Q: How can a nanobody grip a site where greasy side chains lie among charged ones? The target is the CRISPR-associated endoribonuclease Cas2 from Methylothermaceae.

Target: MSLHQKRPHLVCYDIADPGRLGRVHRYLKKTGLALQYSVFLLHVNARQLEKIHAALERVIDPVEDDIRIYPLPLQPQWESFGQPMWPETFVPQTLPLPPESGMVE

Starting nanobody: QVQLVESGGGLVQAGGSLRLSCAASGLIFSIYTFGWFRQAPGKEREFVAAISGSGSTRYADSVKGRFTISRDNSKNTQYLQMNSLKPEDTAVYYCAANFLGIRPDAGSYDYWGQGTQVTVSS

A: It must cover the nonpolar surface while finding partners for nearby charges. All structures and binding effects here are computed, not measured. Numbering runs sequentially along each chain.

The site spans a target helix (Ala46 to Glu57), a loop (Ile60 to Asp65) and a strand (Asp66 to Pro71). The binder's CDR1 meets the helix, CDR2 touches helix and loop, and CDR3 reaches all three. Each design is compared with its parent, the best so far.

Q: Tell me what S108A with D110W, in CDR3, does to affinity.

A: It lowers predicted affinity. Binder Asp110 forms a salt bridge with target Arg68 and a hydrogen bond to Tyr70, whereas tryptophan only rests against Tyr70. Position 108 grazes the target either way, so the lost polar pairing is the likelier cause.

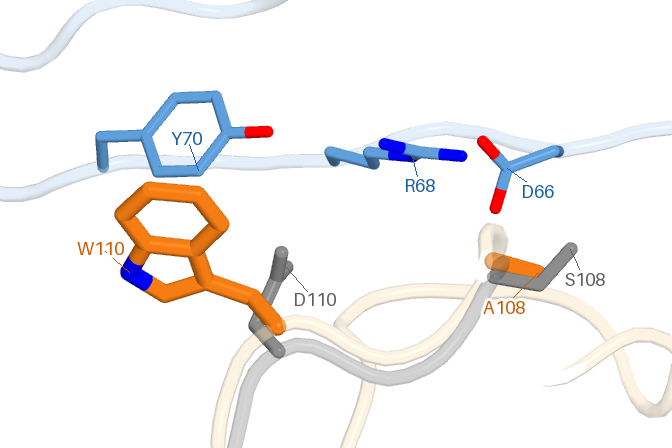
D110W and S108A near target Asp66, Arg68 and Tyr70, with old side chains gray, new ones orange and target residues blue. Throughout, dashed lines are the polar contacts of just the one model drawn; the text counts only contacts that most of the models share.

Q: Summarise the binding consequence of F99L with L100F.

A: Reduced binding is predicted. Binder Phe99 lies against target Leu49, His53, Ile67 and Ile69, and the smaller leucine loses Leu49 and Ile67. Phe100 reaches target Ile69 but gives up the backbone hydrogen bond to Ile67. CDR2 also loses its hydrogen bonds to the target.

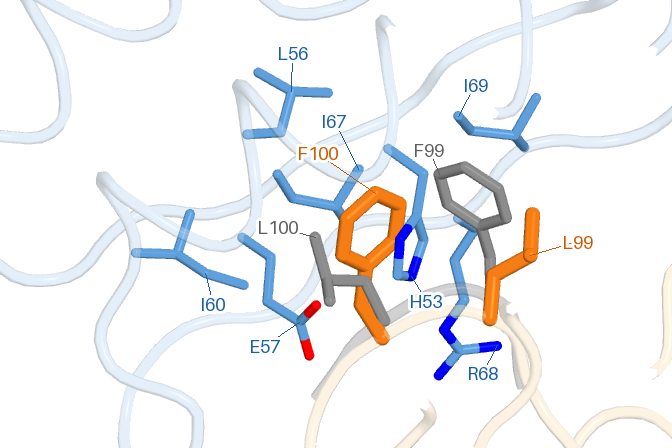
L100F and F99L with target His53, Ile67 and Ile69.

Q: Hypothetically, would F99L alone make the binder worse or better?

A: Far worse, in the model, with no reliable pose. The binder's aromatic ring seems needed to span the target's helix and strand. Phe100 may have partly compensated in the previous design.

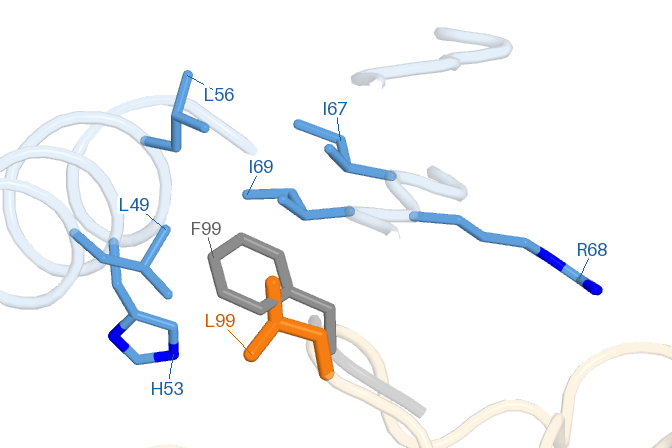
F99L with target Leu49, His53, Ile67 and Ile69.

Q: Is binding enhanced by Y32V in CDR1 with S54T in CDR2?

A: No, predicted binding is greatly diminished. Binder Tyr32 only brushes target Ile69, while valine contacts His53. Thr54, like serine, hydrogen-bonds to target Glu57, though now through backbone. Binder Ile28 and Ile31 lose helix contacts, suggesting that CDR1 shifts, but neither change is isolated.

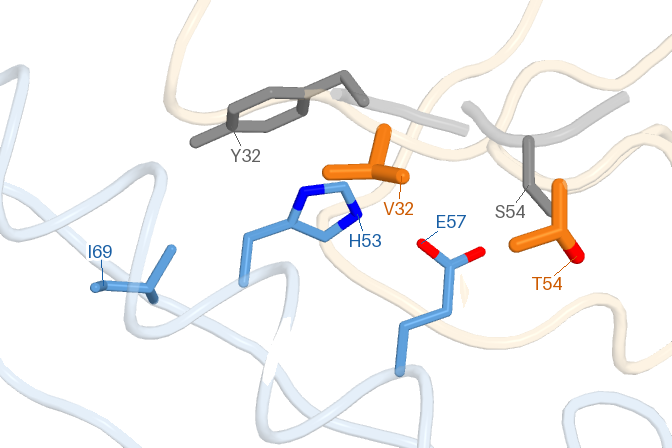
S54T and Y32V with target His53, Glu57 and Ile69.

Q: What does S54D with L100S do to affinity?

A: It sharply lowers predicted affinity, and no dependable pose emerges. Binder Leu100 fills a largely nonpolar patch among target His53, Leu56, Glu57, Ile60 and Ile67, which serine would cover poorly. Binder Asp54 would put negative charge beside target Glu57. Either could be responsible.

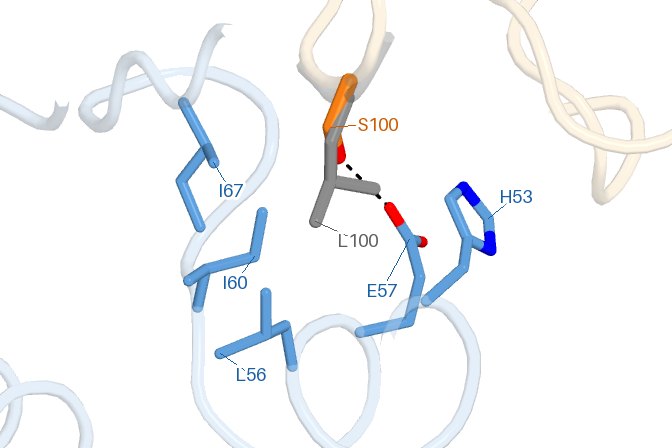
L100S with target His53, Leu56, Ile60 and Ile67.

Q: Summarise the consequence of S52Y in CDR2 with G107L in CDR3.

A: Binding is expected to weaken. Binder position 52 trades a glancing contact with target Glu57 for packing on Pro62, and Leu107 keeps glycine's backbone hydrogen bond to target Arg68. Binder Arg58 loses its hydrogen bond to target Val63, though that alone may not explain the decline.

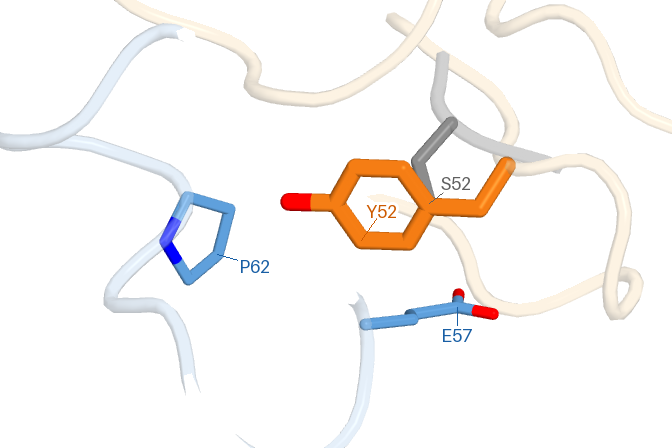
S52Y with target Glu57 and Pro62.

Q: Would N98Y with R103Y, both in CDR3, make the binder worse or better?

A: Much worse, by prediction. Binder Asn98 hydrogen-bonds to target Asp66, whereas tyrosine merely leans on it. Tyr103 bonds to the backbone of target Glu64 and Asp65 but lacks arginine's salt bridge to Asp14. Aromatic rings and less positive charge probably suit this acidic stretch poorly.

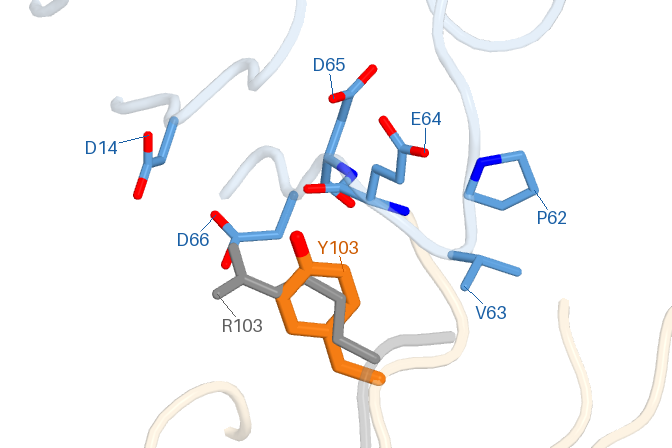
R103Y with target Asp14, Glu64, Asp65 and Asp66.

Q: Does L100Y enhance binding?

A: No, modelled binding is diminished. The tyrosine reaches target Pro62 and hydrogen-bonds to the Ile60 backbone, but loses Leu56 and the backbone bond to Ile67. Binder Phe99 and Ile102 also shed contacts, as though the ring crowds its neighbours.

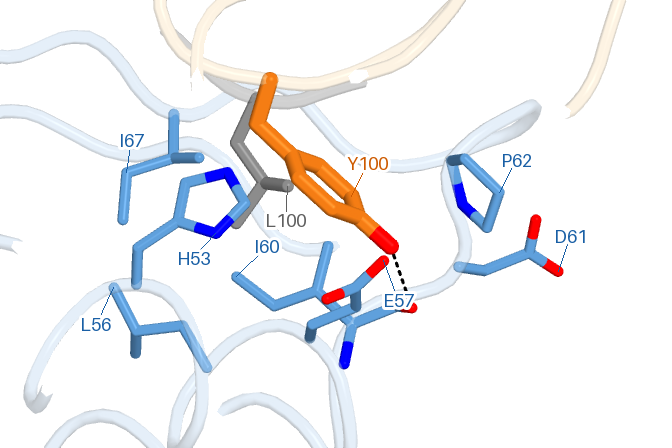
L100Y with target Leu56, Ile60, Pro62 and Ile67.

Q: Tell me what L100V with I102L does to affinity.

A: It raises predicted affinity, and this design becomes the parent. Val100 still touches target His53, Glu57, Ile60 and Ile67, although Leu56 and the backbone bond to Ile67 are lost. Leu102 keeps its backbone bond to target Pro62 but leaves Val63, which binder Arg58 and Arg103 now lie against. Arg103 trades its salt bridge with target Asp14 for a hydrogen bond to the Glu64 backbone. The loops may fit together better, but neither change can claim the credit alone.

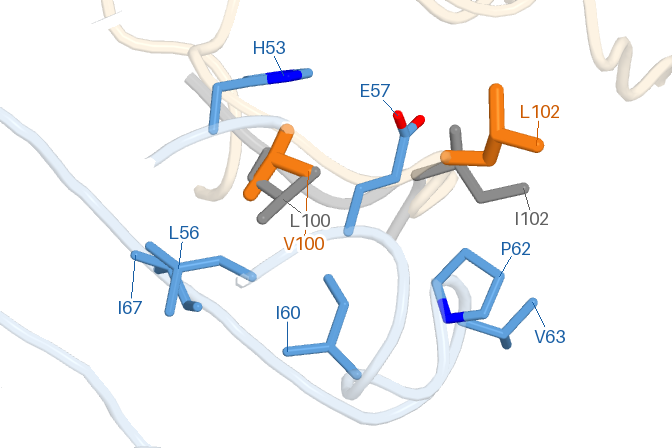
L100V and I102L with target His53, Ile60, Pro62, Val63 and Ile67.

Q: Summarise the binding consequence of I28W with R58E.

A: Greatly reduced binding is predicted. Binder Ile28 sits on target Ala46 and Leu49, and tryptophan exchanges Leu49 for Leu3. Glu58 hardly reaches target Val63, and brings negative charge toward an already acidic loop. Both changes could contribute.

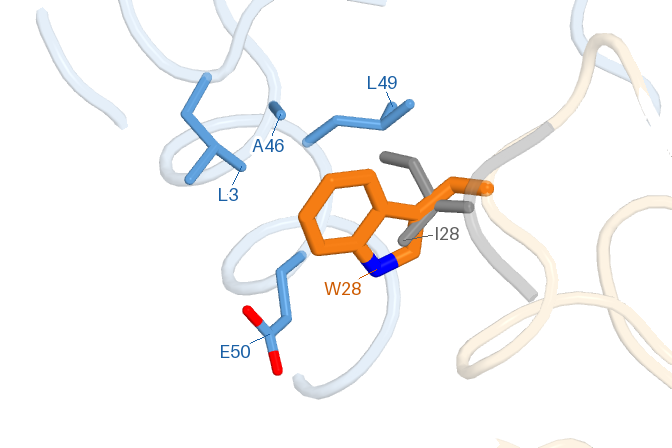
I28W with target Leu3, Ala46, Leu49 and Glu50.

Q: Would S54A with G101Y make it worse or better?

A: Far worse, as computed, with no trustworthy pose. Alanine lacks the hydroxyl that binder Ser54 can offer target Glu57. Binder Gly101 just grazes target Pro62, and tyrosine may lack room there or distort CDR3.

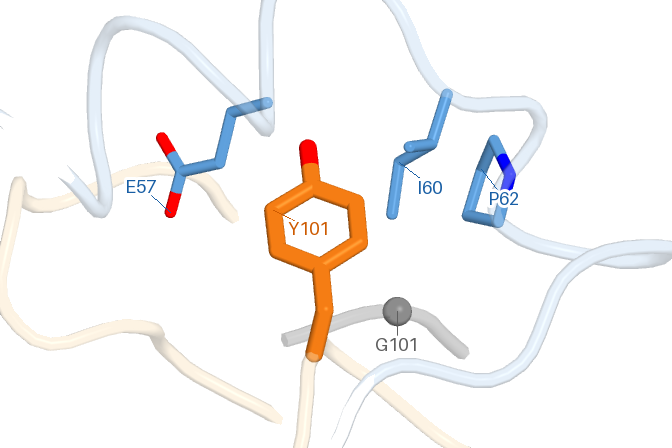
G101Y with target Glu57, Ile60 and Pro62.

Q: Is binding enhanced by Y111H in CDR3?

A: No, predicted binding falls steeply. Binder Tyr111 only skims target Ile69 and Pro71, and histidine makes no lasting contact. Binder Val100 also loses target His53. These small differences hardly explain the drop, so the tyrosine may support the shape of CDR3.

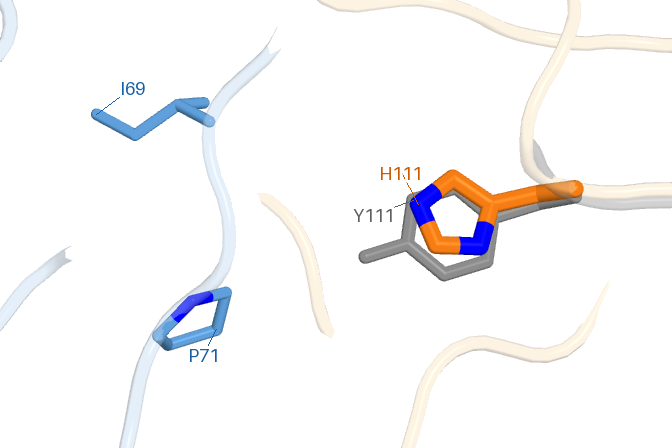
Y111H with target Ile69 and Pro71.

Q: What does I31F, in CDR1, do to affinity?

A: It greatly lowers predicted affinity, leaving the pose uncertain. Binder Ile31 nestles against target Glu50 and His53, with a backbone hydrogen bond to the latter. A phenyl ring is probably too bulky this close to the helix.

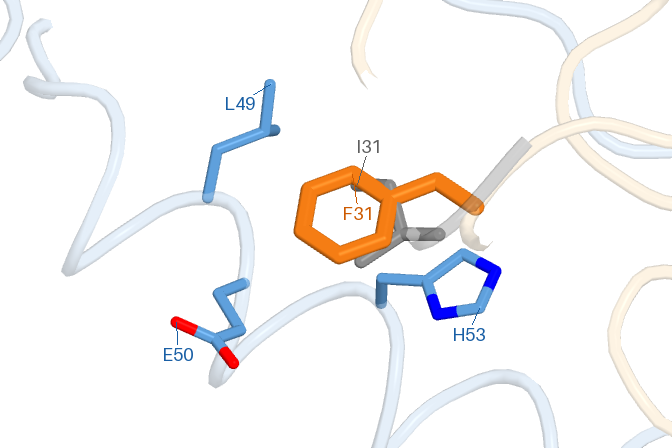
I31F with target Leu49, Glu50 and His53.

Q: Summarise the consequence of D110P.

A: Reduced binding is expected. Proline scarcely contacts target Tyr70 and loses both the hydrogen bond to it and the salt bridge to Arg68. Tryptophan lost the same interactions, which suggests that the binder's carboxylate matters here.

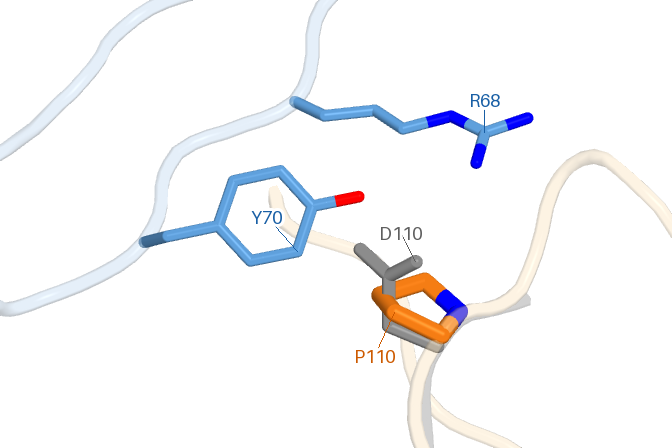
D110P with target Arg68 and Tyr70.

Q: Would P104I with A106V, in CDR3, make the binder worse or better?

A: Better, according to the model, and both changes join the parent. Neither position touches the target consistently before or after, so contacts do not explain the gain. The branched side chains might favor a useful loop shape.

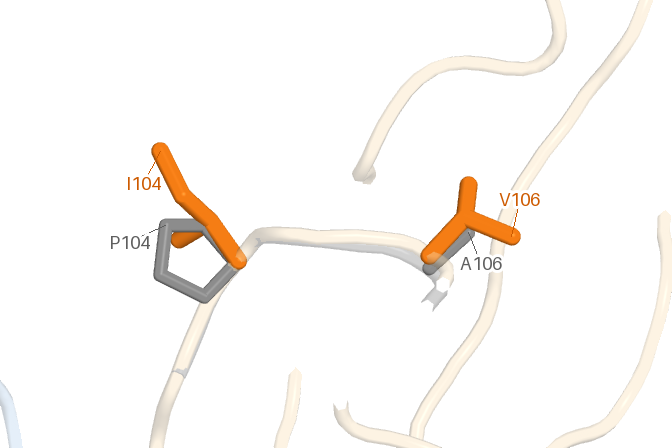
P104I and A106V, with no target residue close enough to be drawn.

Q: Is binding enhanced by R58G with V100F?

A: No, it is greatly diminished in the prediction. Glycine gives up binder Arg58's contact with target Val63. Phe100 keeps valine's partners and adds target Leu56, so touching more residues does not ensure a better fit. Crowding at 100 and the missing arginine are both plausible causes.

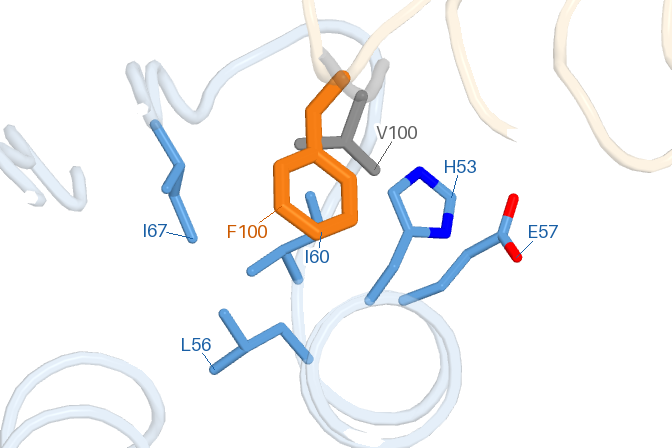
V100F with target His53, Leu56, Ile60 and Ile67.

Q: Tell me what Y32F with R103P does to affinity.

A: It lowers predicted affinity severely, and no convincing pose remains. Binder Arg103 hydrogen-bonds to the backbone of target Val63 and Glu64 and lies against Asp66. Proline has no hydrogen-bond donor and constrains the loop. The lost hydroxyl of binder Tyr32, near target Ile69, may matter too.

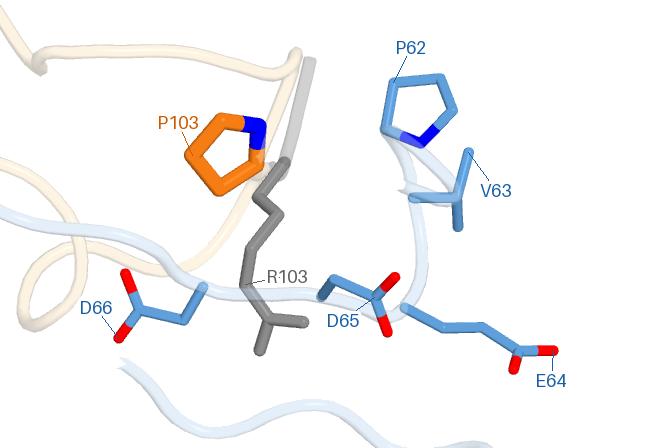
R103P with target Val63, Glu64 and Asp66.

Q: Summarise the binding consequence of N98K.

A: Enhanced binding is predicted, and the change is kept. In this parent, binder Asn98 no longer holds a stable target contact, whereas the longer, positive lysine forms a salt bridge with target Asp66. That apparently outweighs binder Ser54 losing target Glu57 and binder Arg103 losing target Val63.

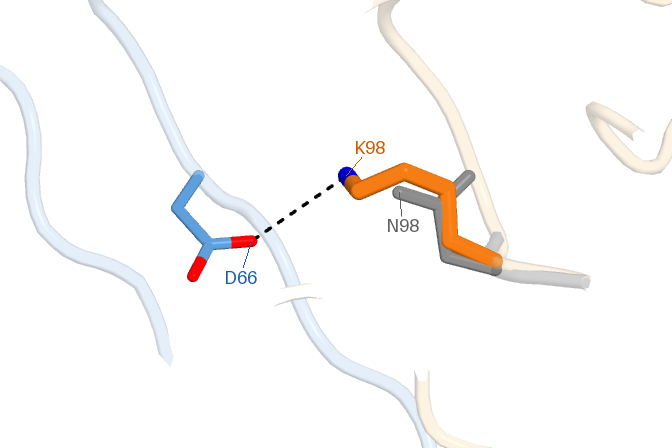
N98K with target Asp66.

Q: Which design is best overall?

A: The one carrying N98K, L100V, I102L, P104I and A106V. Its predicted binding is far better than the starting nanobody's, and its interface is modelled with confidence.

Final nanobody: QVQLVESGGGLVQAGGSLRLSCAASGLIFSIYTFGWFRQAPGKEREFVAAISGSGSTRYADSVKGRFTISRDNSKNTQYLQMNSLKPEDTAVYYCAAKFVGLRIDVGSYDYWGQGTQVTVSS

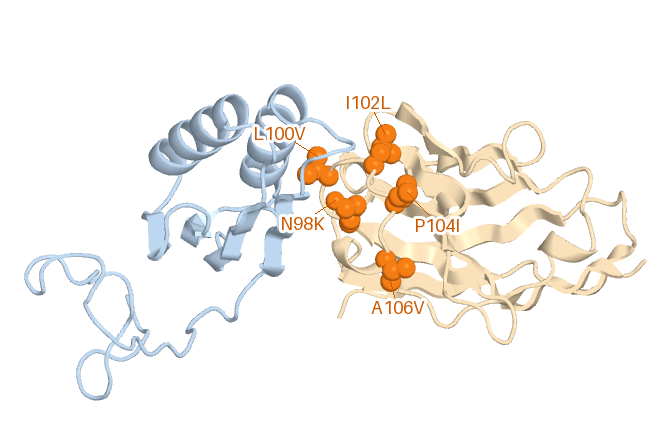
The final complex, with the target pale blue, the binder pale orange and side chains that differ from the start as orange spheres.

Q: What does this target want from a binder?

A: The predictions favor a closely fitted nonpolar core with complementary charges beside it. Binder Phe99 spans the target's helix and strand, Ile28 and Ile31 cover the helix, and a compact aliphatic residue at 100 meets target Ile60 and Ile67. Binder Leu102 and Gly107 add backbone hydrogen bonds to target Pro62 and Arg68.

Positive side chains are favored toward the target's acidic stretch: binder Lys98 at Asp66, with Arg103 and Arg58 along the loop. Binder Asp110 supplies the opposite charge for target Arg68 and bonds to Tyr70. Binder Tyr111 and the pair Ile104 and Val106 are also favored, despite little or no contact.

The predictions argue against shrinking binder Phe99, placing aromatic rings at 31 or 100, and removing the carboxylate at 110. Less certainly, since those changes came in pairs, they disfavor acidic side chains near the target's Glu57 and acidic loop.